# Mutating a minibinder against a Streptomyces VOC family protein

## The starting interface

The target is a VOC family protein from an unclassified Streptomyces, possibly one domain of it, and the binder is an 87-residue minibinder. All structures and binding effects here are computed, not measured.

Target sequence: MSATIELAAITVDCEDPGPMAAFYQAAADGELVREDADSAWVKIAGTLWIFRRVEDYVASSWPSHDVPLQIHMEFYVDDIDAAEEKLTGFGATTAEYQPGRAGGLVVMLDPAGHPFCICSRG

Starting design: DDDLDEVPVPISQERMYTFARDFFRSKGYYLMSFDPEFGRYLFSAKDGSLIFFKADDDGVRYPKEAPEGVRKTLLEFLERLIEEAKR

Folding the sequences together gives this model.
Amino acid sequence: MSATIELAAITVDCEDPGPMAAFYQAAADGELVREDADSAWVKIAGTLWIFRRVEDYVASSWPSHDVPLQIHMEFYVDDIDAAEEKLTGFGATTAEYQPGRAGGLVVMLDPAGHPFCICSRG
Amino acid sequence: DDDLDEVPVPISQERMYTFARDFFRSKGYYLMSFDPEFGRYLFSAKDGSLIFFKADDDGVRYPKEAPEGVRKTLLEFLERLIEEAKR
């Protein structure tokens, strides 16, 4: 008899769940499912992301490794330049050095400074 | 693209992954992003250096411009990769 395993949610610790959830709701066409004082829940492409407030949260220091990056999102986009412009309009920024741009990969930071990638399919 | 150079290297994607992972780890980089469908590799080092290349069964494409230390490391990788592909 084999057990089944299904992904139910990804929980991301953060300092301020409201603004973080609002960014990904706007940026990735997410559906806000729930929000209270301690968490905000956004469904993104069928996966539930739970942004949970943690006291004394310490963000990743990427690109330095003093506080290592552990998890980051990677998004396929149909046009790197257009996506970058759209996400910048929602408060993201582009990391200083982009060696992958001509090859279809750009690293951006969300408004809390957490890195994520946008990538072309090709 | 105008910003990428290309080197032909006939090597399987499995051997490419293993060789690149081991080479760049020895240089203090970890693989931050890897897309096996499109062959994109992004390596990150603790000083903030980033190395990118794109690989398929025909070869490696890599940025024409890079900081001097990054470029030196990338070119050393390509030299060793060409030697590895001959084995």
């Amino acid at each position: 008899m084999s057990a089944t395993i299904e992904l139910a949610a990804i929980t991301v610790d953060c300092e301020d769940p409201g603004p973080m959830a609002a960014f990904y709701q706007a940026a990735a066409d997410g559906e806000l499912v729930r929000e209270d004082a301690d968490s905000a829940w956004v469904k993104i492409a069928g996966t539930l992301w739970i942004f949970r407030r943690v006291e004394d949260y310490v963000a990743s220091s990427w690109p330095s490794h003093d506080v290592p990056l552990q998890i980051h999102m990677e998004f396929y986009v149909d046009d790197i330049d257009a996506a970058e412009e759209k996400l910048t309009g929602f408060g993201a920024t582009t990391a200083e050095y982009q060696p992958g741009r001509a090859g279809g990969l750009v690293v951006m930071l969300d408004p809390a400074g957490h890195p994520f990638c946008i990538c072309s399919r090709g | 693209d105008d910003d990428l150079d290309e080197v032909p290297v006939p090597i399987s994607q499995e051997r490419m992954y293993t060789f690149a992972r081991d080479f760049f780890r020895s240089k203090g980089y970890y693989l931050m992003s890897f897309d096996p469908e499109f062959g994109r590799y992004l390596f990150s080092a603790k000083d903030g250096s980033l190395i990118f290349f794109k690989a398929d069964d025909d070869g490696v494409r890599y940025p024409k411009e890079a900081p001097e230390g990054v470029r030196k490391t990338l070119l050393e990788f390509l030299e060793r990769l060409i030697e590895e592909a001959k084995r």

The binder meets the target mainly through its strands. On strand 2, Met32 lies against target Trp62, His72 and Pro115, while Ser33 and Asp35 hydrogen-bond to target Glu74 and Tyr76. Binder Phe38, Arg40 and Lys54 gather around the target's C-terminus, and binder Leu50 and Phe52 rest on the loop containing target Pro99. Each mutant is made from the running best and compared with it.

## The central strands

L42A is predicted to weaken affinity for the target. Binder Leu42, on strand 3, grazes target Pro99, Leu105 and Val107, whereas alanine reaches only Leu105. Even these light contacts may help fill a nonpolar space.

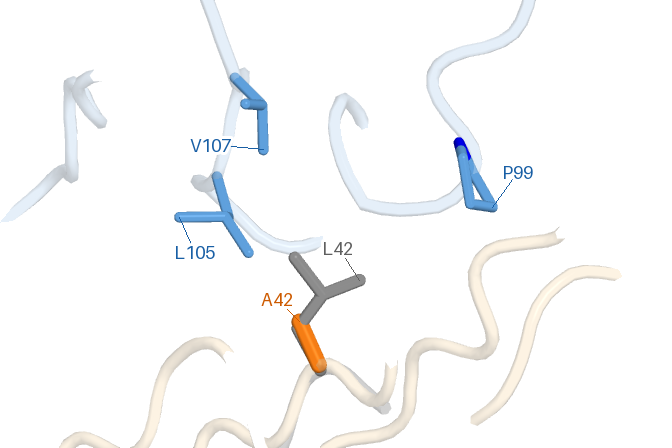
L42A beside target Pro99, Leu105 and Val107, with the old side chain gray, the new one orange and target residues blue, as in the other close-ups. Here and below, any dashes link polar atoms that lie close in one sampled model; the text follows the consensus of the predictions, so the two can differ.

With R40K/F52H, the binder is expected to bind far worse. Arg40 normally hydrogen-bonds to the backbone of target Ser120 and Gly122, and Phe52 covers target Pro99, Gly100 and Gly103. Lysine offers fewer hydrogen-bond donors and histidine is more polar, but the mutant has no reliable pose, and the two effects cannot be separated.

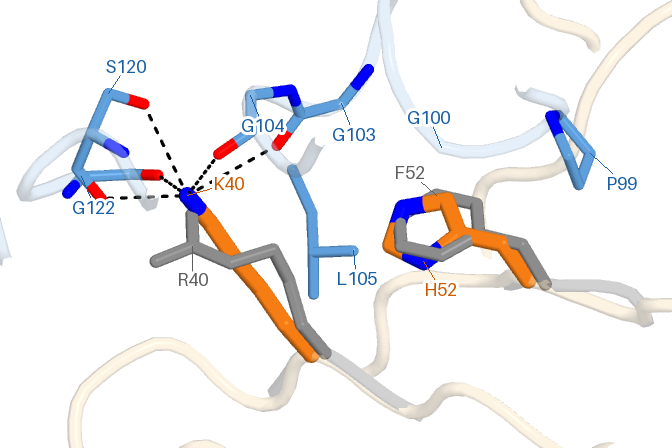
R40K/F52H with target Pro99, Gly100, Gly103, Gly104, Ser120 and Gly122.

Modelling Y30F/V70I suggests essentially unchanged binding. Binder position 30 loses its contact with target His65, while Ile70, on helix 2, settles against target Tyr97. Binder residues 44 to 46 gain hydrogen bonds to His65, so gains and losses may cancel.

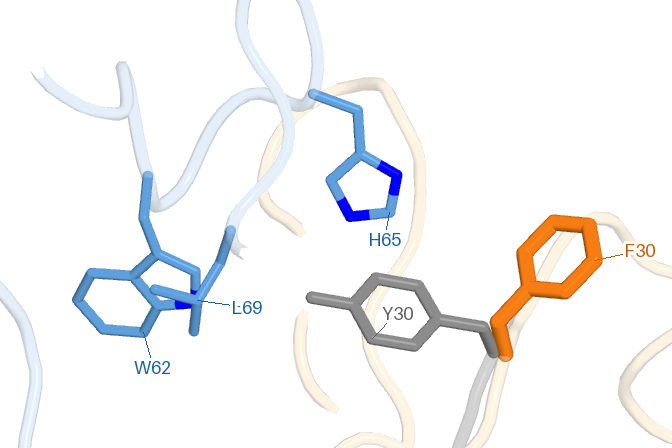
Y30F with target Trp62, His65 and Leu69.

M32F is likely to benefit binding, and it becomes the running best. Phenylalanine keeps methionine's contacts, adds target Leu69, Val107 and Cys117, and makes a backbone hydrogen bond to target His72. Binder Ser44 also engages target Trp62 and His65. The broad ring appears to fill this largely nonpolar pocket more completely.

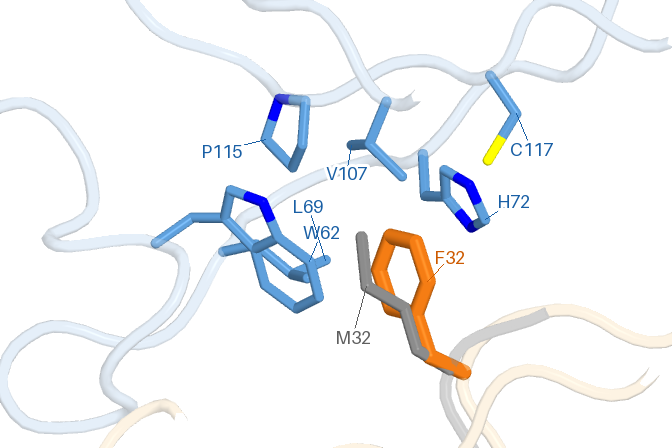
M32F among target Trp62, Leu69, His72, Val107, Pro115 and Cys117.

Where R40Y is made, predicted affinity drops sharply. In the running best, Arg40 hydrogen-bonds to the backbone of target Gly103, Ser120 and Gly122, whereas the mutant cannot be placed with confidence. A single hydroxyl presumably cannot replace a guanidinium group that bridges several backbone oxygens.

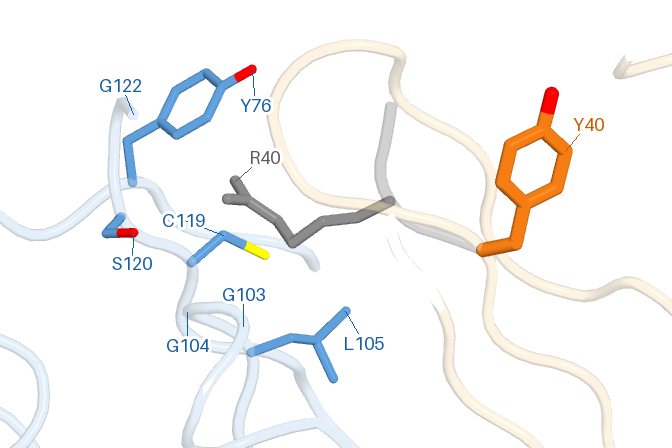
R40Y, laid onto the earlier design's pose, near target Gly103, Gly104, Ser120 and Gly122.

With L50Y in place, modelled binding falls steeply. Leu50, on strand 4, sits between target Trp62 and Pro99. Tyrosine adds contacts with target Pro63 and Tyr97 and a hydrogen bond to Trp62, but binder Phe32, Arg40 and Ser44 each lose a contact. The larger ring may disturb the surrounding fit.

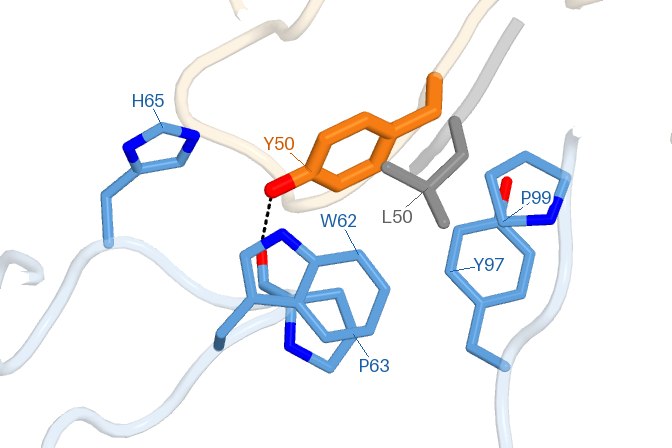
L50Y with target Trp62, Pro63, Tyr97 and Pro99.

## The Trp62 pocket and the target's C-terminus

F32M/F38L is predicted to weaken affinity greatly. Methionine gives up target Leu69, Val107 and Cys117, and leucine at loop position 38 loses target Tyr76. Reversing the earlier gain probably accounts for part of the decline, but the share due to F38L is not isolated.

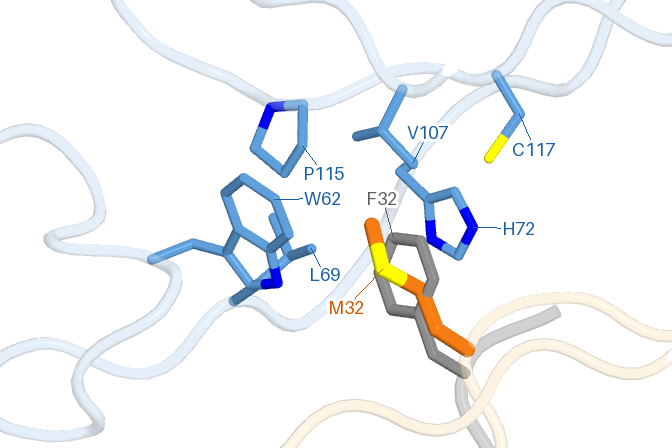
F32M among target Trp62, Leu69, His72, Val107, Pro115 and Cys117.

As for K54E, the binder ends up binding worse in the model. Lys54, on strand 4, hydrogen-bonds to the backbone of target Gly122. Glutamate only brushes target Gly103, and binder Arg40 also loses its bond to Gly122. Because Gly122 ends the modelled chain, its carboxylate may attract lysine and repel glutamate.

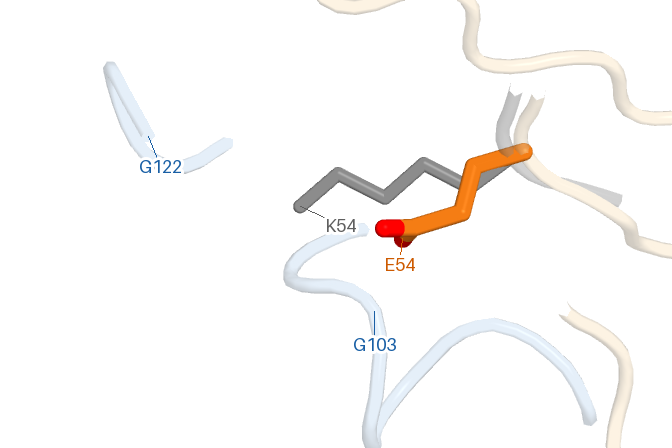
K54E near target Gly103 and Gly122.

Calculations on F38Y/L75M suggest little change in binding. Tyrosine keeps phenylalanine's contacts with target Tyr76, Arg121 and Gly122. Binder position 75, on helix 2, has no consistent target contact with either side chain.

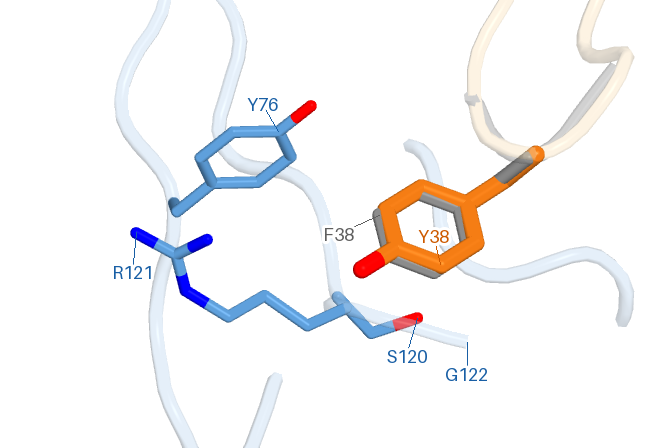
F38Y with target Tyr76, Arg121 and Gly122.

## The Pro99 loop and its neighbors

Relative to the running best, F52T is likely to be detrimental to binding. Phe52 spans target Pro99, Gly100, Gly103 and Leu105, while threonine reaches only the first two. Glycines leave the backbone exposed, and a flat ring probably covers it better than a short, polar side chain.

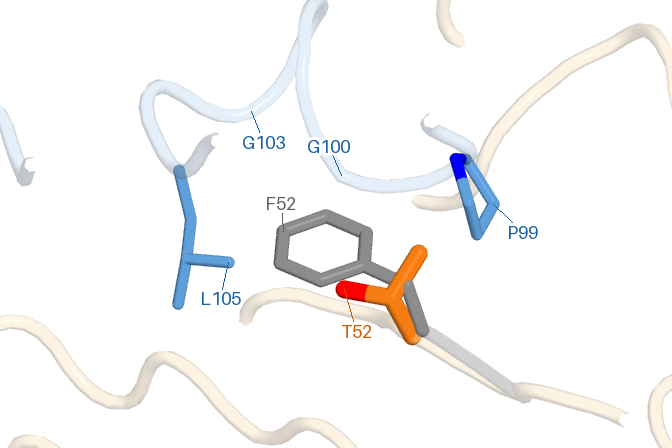
F52T with target Pro99, Gly100, Gly103 and Leu105.

Where K46H/L50I is made, computed affinity slips. Binder His46 keeps lysine's contacts with target His65, and Ile50 adds target Pro63 and Tyr97, but binder Ser44 and Ala45 lose their hydrogen bonds to His65. That loss may outweigh the added packing, although neither mutation can be singled out.

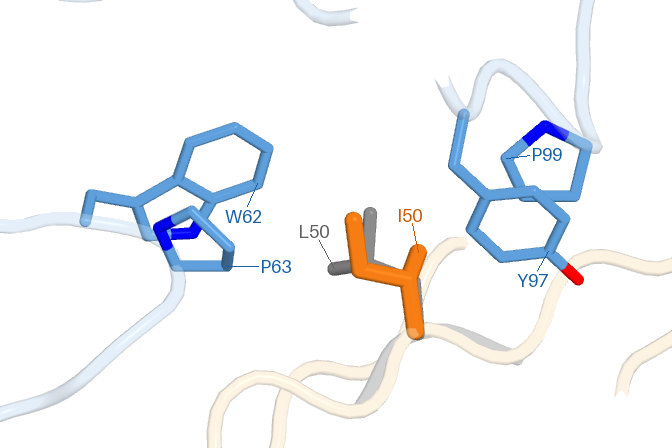
L50I with target Trp62, Pro63, Tyr97 and Pro99.

## Strand 2 and the following loop

With F32I/F38N in place, predicted binding falls a long way. Ile32 makes only glancing contact with target Trp62, His72 and Glu74. Asn38 gains a hydrogen bond to the backbone of target Arg121 but loses target Tyr76. Removing both rings plausibly costs more than that bond returns.

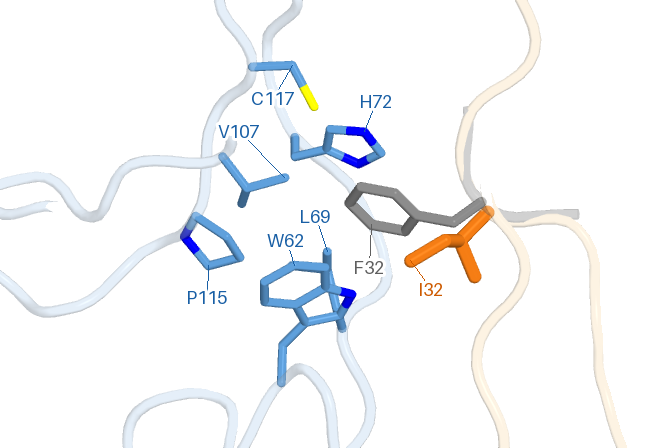
F32I among target Trp62, Leu69, His72, Val107, Pro115 and Cys117.

F38Y alone is expected to leave affinity about as it is. The ring again lies against target Tyr76, Arg121 and Gly122, and the added hydroxyl finds no hydrogen-bond partner on the target. Either aromatic residue seems to suit this site.

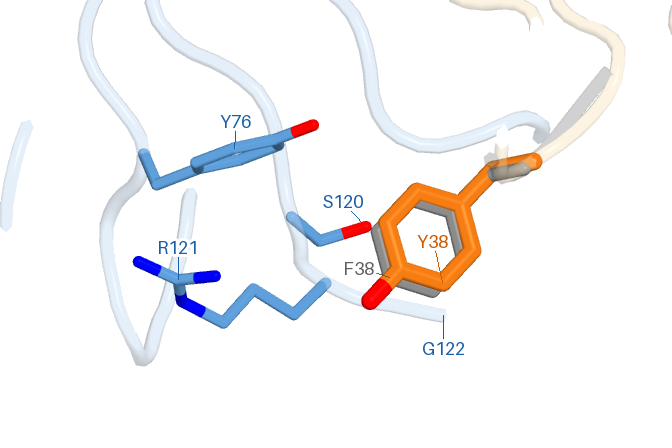
F38Y with target Tyr76, Ser120, Arg121 and Gly122.

As for F32L, the binder is predicted to bind worse. Leucine retains target Trp62 and His72 but loses Leu69, Val107, Pro115 and Cys117, and binder Ser44 and Ala45 let go of target His65. Like methionine and isoleucine, it appears to fill the pocket less fully than phenylalanine.

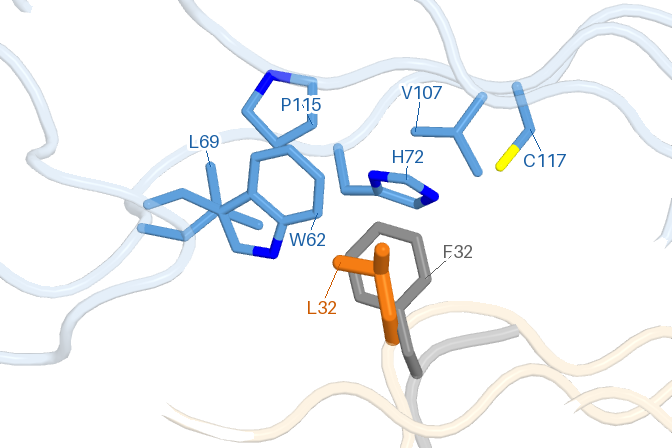
F32L among target Trp62, Leu69, His72, Val107, Pro115 and Cys117.

## Strand 3 and the periphery

Modelling S44T/F53I suggests better binding, and this mutant becomes the running best. Thr44 keeps serine's packing against target Trp62 and its hydrogen bond to target His65. Binder position 53 has no persistent target contact before or after, and the only addition is between binder Leu50 and target Pro63. Both new residues favor strands and might steady the sheet, but the contacts do not clearly explain the gain or assign it to either.

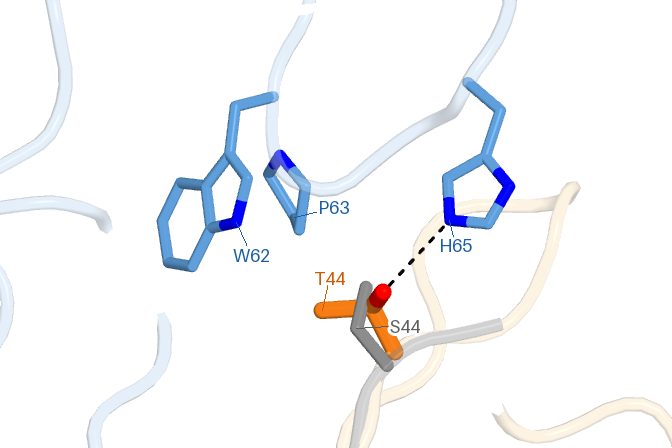
S44T with target Trp62, Pro63 and His65.

D1N/A66D is likely to be neutral for binding. The binder's N-terminal Asn1 gains a hydrogen bond to the backbone of target Ala102. Asp66 loses alanine's faint contact with target Tyr97, which binder Glu68 now touches. These peripheral exchanges appear to matter little.

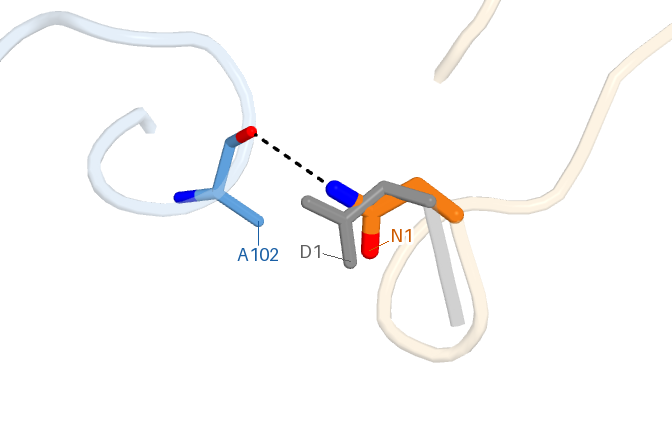
D1N beside target Ala102.

Where S33D/L42R is made, predicted affinity drops severely. The mutant has no dependable pose. Aspartate would put a negative charge beside target Glu74, formerly Ser33's hydrogen-bond partner, and arginine would bring a bulky charge toward target Pro99, Leu105 and Val107. Either could be responsible.

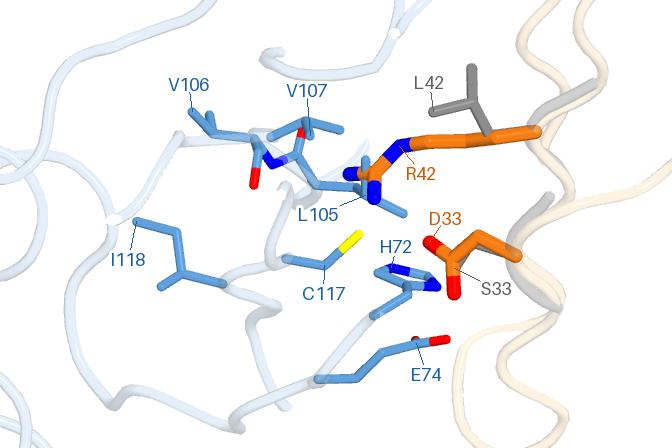
S33D/L42R, laid onto the earlier design's pose, near target His72, Glu74, Leu105 and Val107.

With E65K in place, modelled binding stays roughly level. This binder loop position only skims target Tyr97 with either side chain, so it is probably too remote for the charge reversal to matter.

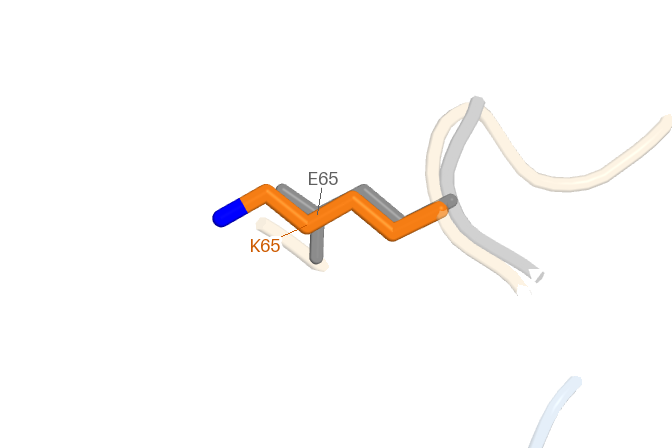
E65K, with no target residue close enough to be drawn.

## The final interface

The best design overall carries M32F/S44T/F53I. It is predicted to bind far better than the starting design, and its interface is modelled with confidence.

Final design: DDDLDEVPVPISQERMYTFARDFFRSKGYYLFSFDPEFGRYLFTAKDGSLIFIKADDDGVRYPKEAPEGVRKTLLEFLERLIEEAKR

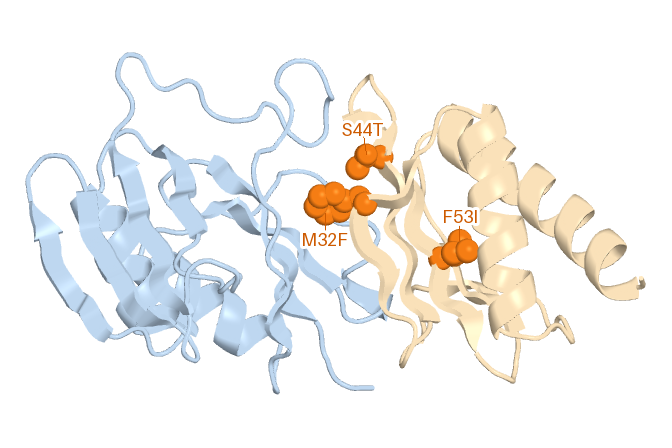
The whole final complex, with the target pale blue, the binder pale orange and the side chains that differ from the start as orange spheres.

The predictions favor phenylalanine at binder position 32, filling the pocket around target Trp62, His72 and Val107. They also favor Phe52 over the Pro99 loop, leucine at 42 and 50, and phenylalanine or tyrosine at 38 against target Tyr76. Among polar contacts, they favor Arg40 and Lys54 reaching the target's C-terminal backbone. The best design also keeps Ser33 bonded to target Glu74, Asp35 to Tyr76, and residues 44 to 46 to His65, with Thr44 and Ile53 supported only as a pair.

The models disfavor aliphatic side chains at binder position 32, small ones at 42 or 52, tyrosine at 40 or 50, and a negative charge at 54. Introducing charges at 33 and 42 together is also disfavored. Peripheral positions such as 1, 65, 66 and 75 tolerate the substitutions tried. Throughout, added contacts appear useful only when the neighboring packing and hydrogen bonds survive.